Side-chain changes in a nanobody designed against a TY-Chap domain protein

The target is a TY-Chap N-terminal domain-containing protein from Actinomyces, and the sequence used may be just one domain of it.

Target sequence: MTSPSSDLPRLDEVVDLGSWSRFQPTLARFLDDAPSHLGNLTILLTAPAPVVTPQSLHQRWGLRSLLRRGPALAASQEVPGVVLTTRADGVEVDLPILDAAGAVLLAPQAQEELQALGWQQHTDVLARRLPDGASAAQAVARVLIEVLEVPHPADLDHLVTSMD

The site lay across a set of strands and their adjoining loops, including the end of the chain. The binder was a 119-residue nanobody, numbered here sequentially rather than by an antibody scheme.

Starting nanobody: QVQLVESGGGLVQAGGTLKLSCAASGSIFGILVMAWYRQAPGKQRELVASILRSGSPDYADSVKGRFTISKDNAENTLYLRMNSLKPEDTAVYYCKAGKRRKSEAYKYWGQGTQVTVSS

Modelled complex:
Amino acid sequence: MTSPSSDLPRLDEVVDLGSWSRFQPTLARFLDDAPSHLGNLTILLTAPAPVVTPQSLHQRWGLRSLLRRGPALAASQEVPGVVLTTRADGVEVDLPILDAAGAVLLAPQAQEELQALGWQQHTDVLARRLPDGASAAQAVARVLIEVLEVPHPADLDHLVTSMD
Amino acid sequence: QVQLVESGGGLVQAGGTLKLSCAASGSIFGILVMAWYRQAPGKQRELVASILRSGSPDYADSVKGRFTISKDNAENTLYLRMNSLKPEDTAVYYCKAGKRRKSEAYKYWGQGTQVTVSS
């Protein structure tokens, strides 16, 4: 038998992955409603393909590459993702810039696009706090569509967990 | 793999202050959250405070205003500054890290450090 957190739903049981127009409002509802009966949650959403190439890193960091005499940066073979954390006062939405090995998940152009959308960088993560499920779901959908270029919500890998 | 080593526990009189440290090493990229838990004898382990990779903290109600969680990204060290300590704070304090790799989540624990608050 598993811990009490093993009662957490699969995301596709509570969020409609059939279209972006259905994804957004059903995610908003889940983010607003779930903490009252499930506690604070972490939702991991992962894009279907990597978006960083060695050439995209070179364009932004060319001087650093020349000074280091070898690959200064590695493009991650992992896929980028979005981490939603529910809190008593809203939802934090984070995008790690580096993977577990320290390789780059988000190309400099993607980082600039996120900053233009209101994300702020804190060390190796881009973060944005939103006051409710509606604003968080809107921000997440926009990032997935416009920055990570996910074609369809059913293409996402997803996990609902508690990081307790 | 992530290794967590706590230090800074000890005996302190009620009203006193302690600062716990948790040094993280190994494959530390991918850590999304770090937290302090505590377990008093005969009780279940409970969350004390957590801090997201962004630096955003959260606290259990029983410690709000008295405890401060923080981290030093350059040293990969998590801290818990505990002020106005009470005998009820007596427990083994554990450091925890939640890590993401792709669409999976992993949890790592330290060995714990004893905090004893005498009346």

All the structures and binding outcomes that follow were computed, and none was measured.

At the start, the nanobody's CDR2 loop lay against target Thr85, Arg87 and Glu92, while CDR3 reached target Leu44, Glu78 and the tail from Ser162 to Asp164. CDR1 and framework Tyr37 added further contacts. Each variant was made from the best design so far, the current lead, and compared with it.

The first variant, R100L in CDR3, came out ahead in the prediction and became the current lead. The arginine had rested on target Leu44 and hydrogen-bonded to Thr46. Leucine gave up that bond, kept Leu44 and added target Met163, suggesting that this greasy patch suited a nonpolar side chain better than a charged one.

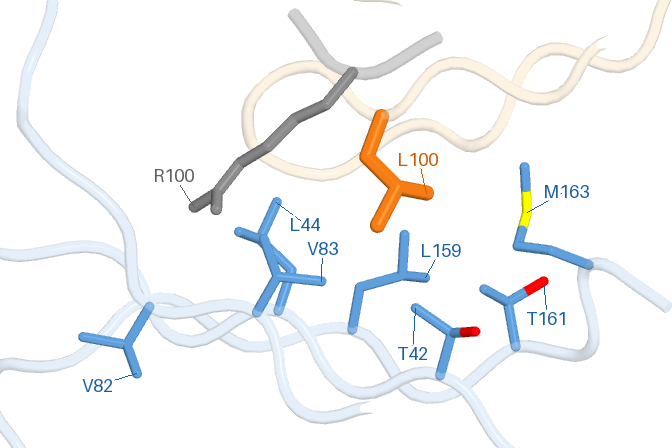
R100L near target Leu44 and Met163, with the old side chain in gray, the new one in orange and target residues in blue. Dashes in these pictures mark polar contacts in a single prediction; the text goes by what most predictions agree on, which may be fewer bonds.

L52Q and S54A, together in CDR2, scored far below the current lead, and the nanobody could no longer be placed reliably. Binder Leu52 had lain against target Thr85, Arg87 and Glu92, and Ser54 had hydrogen-bonded to Glu92 while touching His122. The pair made a hydrophobic contact polar and removed a hydroxyl, and either change could have been responsible.

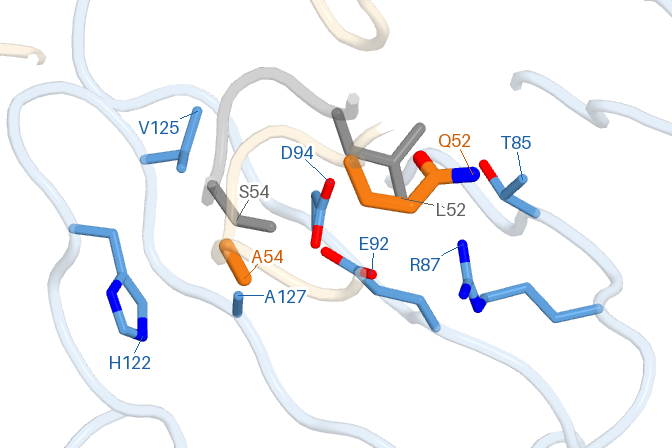
L52Q and S54A near target Thr85, Arg87, Glu92 and His122.

L100G was computed to be strongly unfavorable, with no dependable binding geometry. Glycine offered no side chain to replace the leucine's contacts with target Leu44 and Met163, and it may also have made CDR3 too flexible.

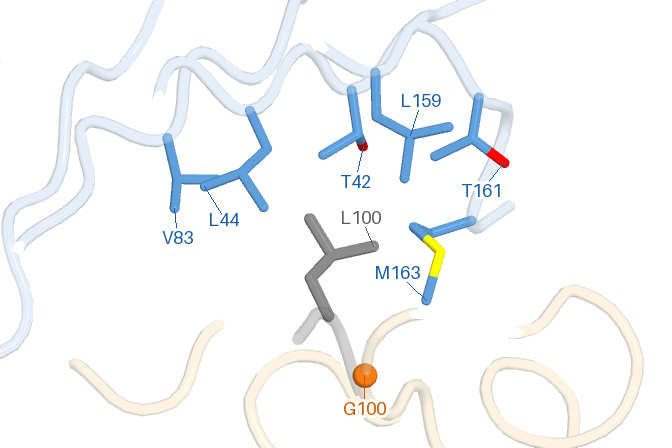
L100G, laid onto the earlier design's pose, near target Leu44 and Met163.

L52M underperformed in silico. Methionine retained the leucine's contacts with target Thr85 and Glu92 but not Arg87, and binder Asp58 lost its salt bridge to that arginine. Binder Lys96 gained a hydrogen bond to the backbone of target Asp164, evidently too little to compensate. Branched leucine probably fitted here better than a flexible, unbranched chain.

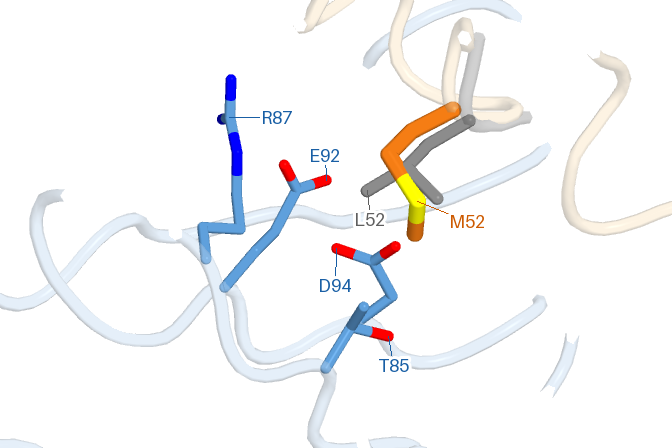
L52M near target Thr85, Arg87 and Glu92.

The combination of V33I in CDR1 and R53M in CDR2 was predicted to be about neutral and was not kept. Isoleucine met target Met163 as valine had. Methionine lost the arginine's salt bridge to target Asp124, stayed on Val125 and engaged His122, partly through a backbone hydrogen bond. CDR1 picked up contacts with target Asp124 and Val125, but binder Ser56 let go of Glu92 and Asp58 of Arg87, so gains and losses may have canceled.

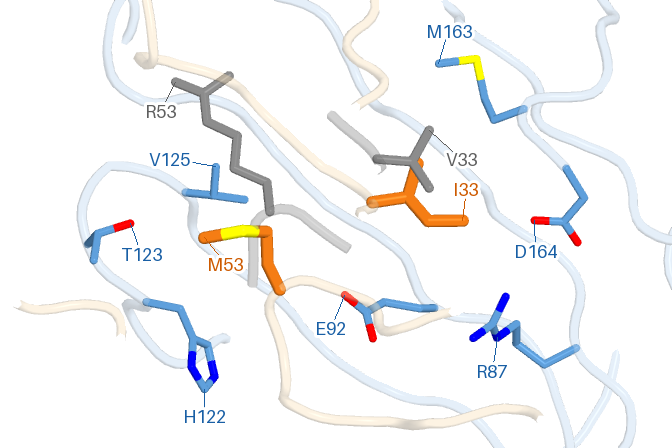
V33I and R53M near target His122, Val125 and Met163.

S54Q scored far below the current lead, and its position on the target was uncertain. Glutamine can donate hydrogen bonds, but it is much longer than serine and probably could not reproduce the short link to target Glu92 beside His122.

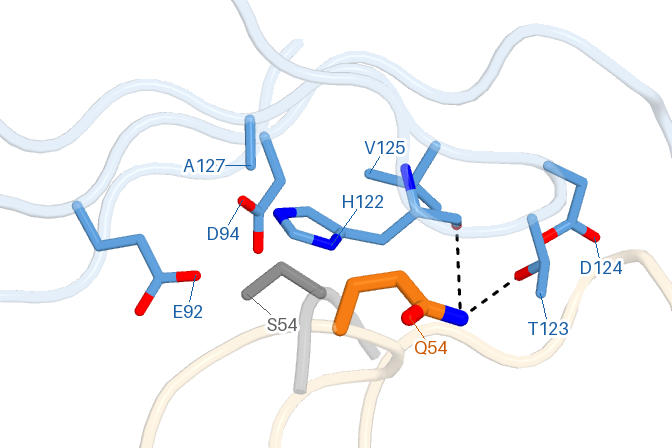
S54Q near target Glu92 and His122.

S54H likewise came out far behind in the prediction, without a trustworthy docking. A ring had replaced the small hydroxyl that met target Glu92. Along with the glutamine result, this suggested that polarity alone was insufficient and that size mattered too.

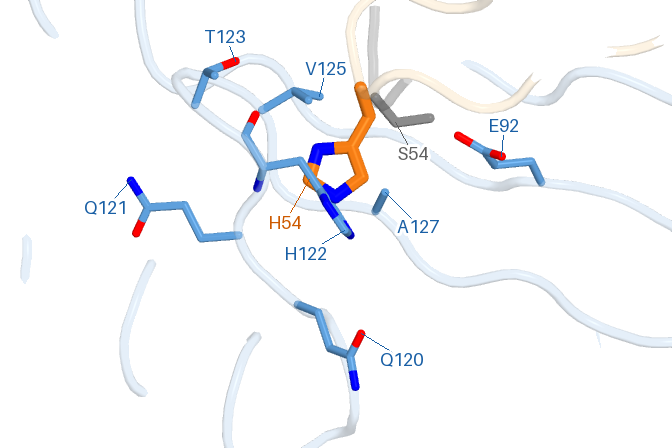
S54H, laid onto the earlier design's pose, near target Glu92 and His122.

D58W in CDR2 was predicted to be highly deleterious, leaving the complex poorly defined. The aspartate had lain against target Arg87 and formed a salt bridge with it. Tryptophan can stack on arginine, but here the lost charge, the added bulk or both apparently outweighed that possibility.

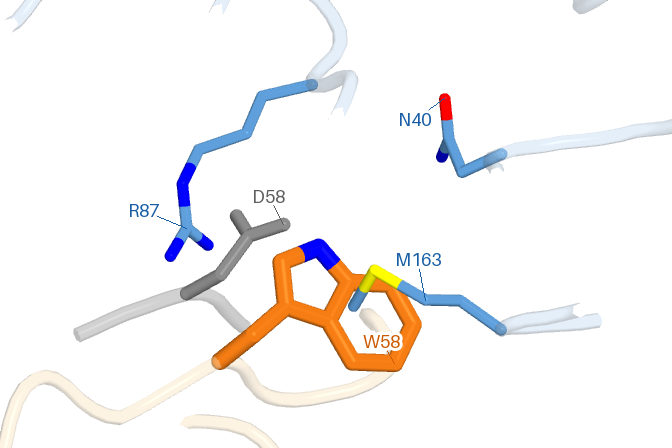
D58W near target Asn40, Arg87 and Met163.

S54P with L100Y underperformed badly in silico and gave no reliable arrangement. Proline removed the hydroxyl that bonded to target Glu92 and constrained the backbone, while tyrosine put a large ring where leucine had met target Leu44 and Met163. Since other changes to binder Ser54 had failed alone, this said little about the tyrosine.

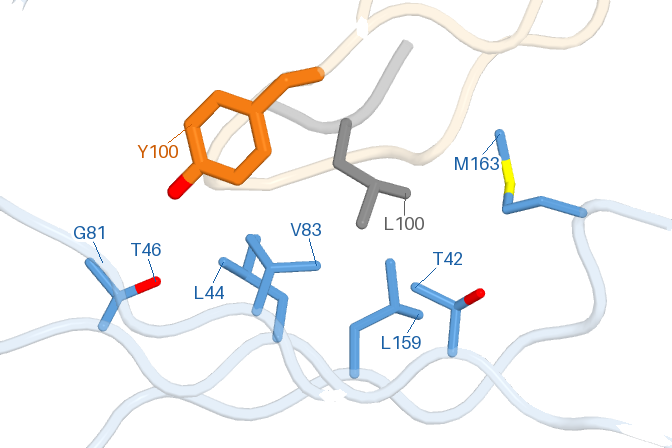
L100Y, laid onto the earlier design's pose, near target Leu44, Val83 and Met163.

S50Y in CDR2, paired with E104K in CDR3, was computed to be unfavorable. The serine had only grazed target Arg87 and Asp164. Tyrosine reached target Met163, but binder Leu52 lost contact with Arg87, perhaps through crowding. Binder position 104 merely brushed target Leu159 with either charge, and the two effects could not be separated.

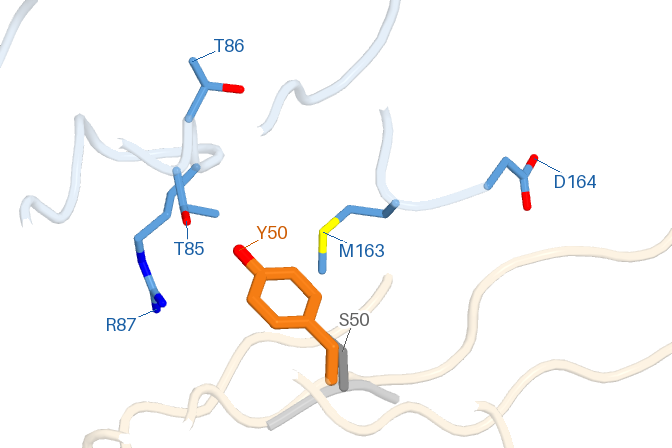
S50Y near target Arg87, Met163 and Asp164.

G98L in CDR3 scored above the current lead and replaced it, carrying R100L along. Glycine had scarcely reached target Met163, whereas leucine settled against Thr42, Thr161 and Met163, apparently filling vacant space with nonpolar surface. Binder Lys96 also came against Met163, Tyr37 exchanged its packing on target Asp164 for a hydrogen bond, and Ser54 lost touch with target His122.

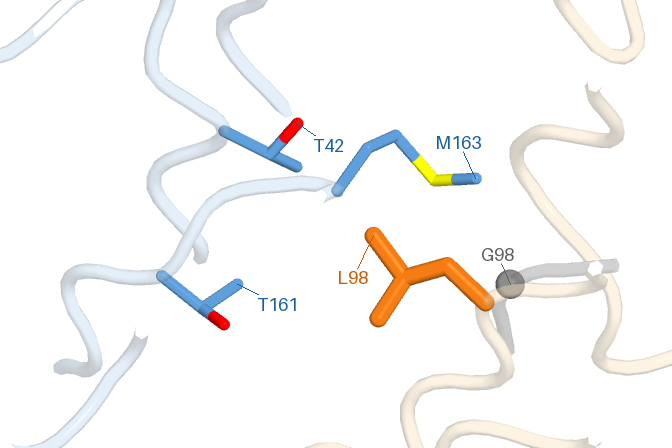
G98L near target Thr42, Thr161 and Met163.

G30A in CDR1 with L52G came out behind in the prediction. Binder position 30, previously without a steady contact, gained a backbone hydrogen bond to target Asp124, but glycine at 52 gave up the leucine's packing against target Thr85 and Glu92. Binder Ser50 now bonded to target Arg87, while Pro57, Ser56 and Tyr37 lost hydrogen bonds to Arg87, Glu92 and Asp164, respectively. Removing the leucine was the likelier cause, though it was not isolated.

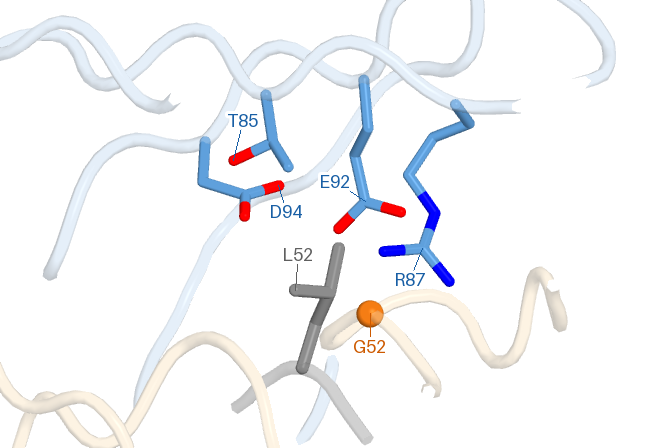
L52G near target Thr85, Arg87 and Glu92.

R53I with the CDR3 substitution S103T outperformed the current lead in silico, and both were carried forward. Isoleucine surrendered the salt bridge to target Asp124, kept Val125 and added Asp94. Threonine lay against target Asp157, which serine had only skimmed, and binder Leu100 gained contact with target Leu159 and Thr161. Closer packing plausibly helped, but neither substitution could be credited alone.

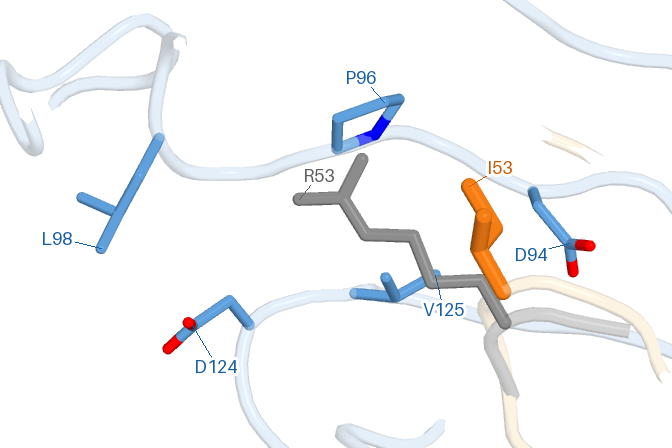
R53I near target Asp94, Pro96, Asp124 and Val125.

The binder substitution L98F was predicted to be deleterious. Phenylalanine kept target Thr42 and Met163 but traded Thr161 for Ser162. CDR1 shifted toward target Asp124, while binder Leu52 lost target Thr85 and Ile53 lost Asp94. The ring may have been too bulky for the space leucine filled, nudging CDR2 out of place.

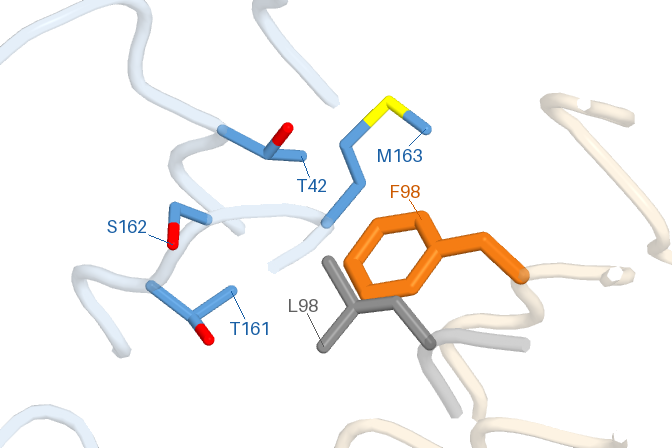
L98F near target Thr42, Thr161, Ser162 and Met163.

L100A with E104Y came out ahead in the prediction and became the current lead. The leucine had lain against target Leu44, Leu159 and Thr161, whereas alanine only grazed the two leucines. Tyrosine at 104, like glutamate, hardly met target Leu159. The contacts did not explain this gain. Binder Leu98 may have made a large side chain at 100 unnecessary, with alanine keeping the loop firmer than glycine would, but neither substitution was tested alone.

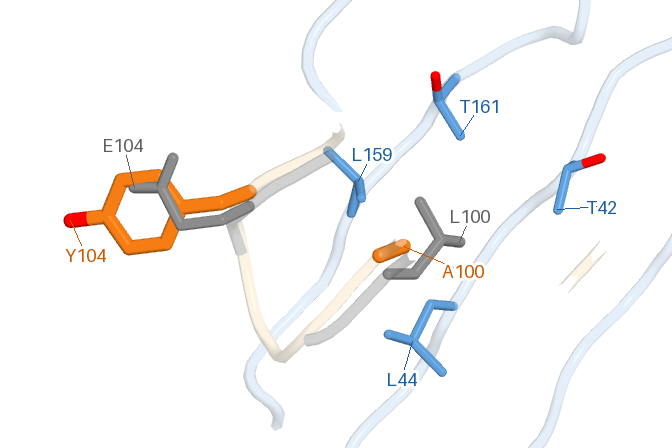
L100A and E104Y near target Thr42, Leu44, Leu159 and Thr161.

That design was the best overall. It carried R53I, G98L, R100A, S103T and E104Y, scored far above the starting nanobody and had a confidently predicted interface.

Final nanobody: QVQLVESGGGLVQAGGTLKLSCAASGSIFGILVMAWYRQAPGKQRELVASILISGSPDYADSVKGRFTISKDNAENTLYLRMNSLKPEDTAVYYCKALKARKTYAYKYWGQGTQVTVSS

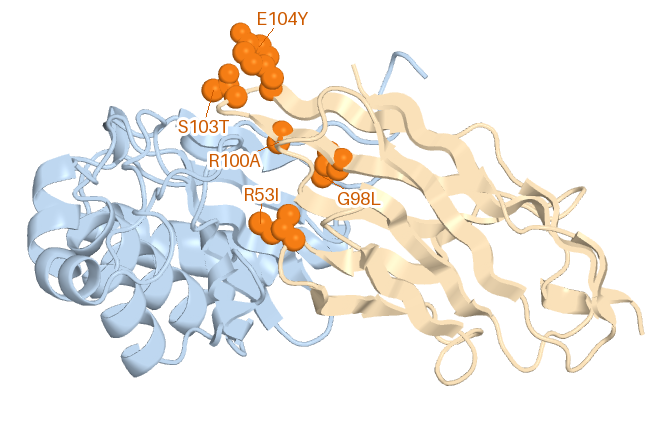
The final complex, with the target in pale blue, the nanobody in pale orange and side chains that differ from the start as orange spheres.

For this target, the predictions favored a closely fitted CDR2 over Thr85, Arg87 and Glu92. On the binder, that meant leucine at 52 for packing, a small serine at 54 to bond with Glu92, and aspartate at 58 to pair with Arg87, supported by hydrogen bonds from Ser56 and the Pro57 backbone. Position 53 did not need its charge, and isoleucine sat well against target Asp94, Pro96 and Val125.

In CDR3, they favored leucine at binder position 98, against target Thr42, Thr161 and Met163, with a modest nonpolar residue at 100. Threonine at 103 and tyrosine at 104 were supported only as members of pairs. Binder Tyr37, Lys96 and Lys107 held the target's tail and Arg101 paired with target Glu78, though none was varied. The predictions argued against replacing binder Ser54 or Leu52, against tryptophan at 58 or phenylalanine at 98, and against glycine at 100, at least without Leu98 nearby.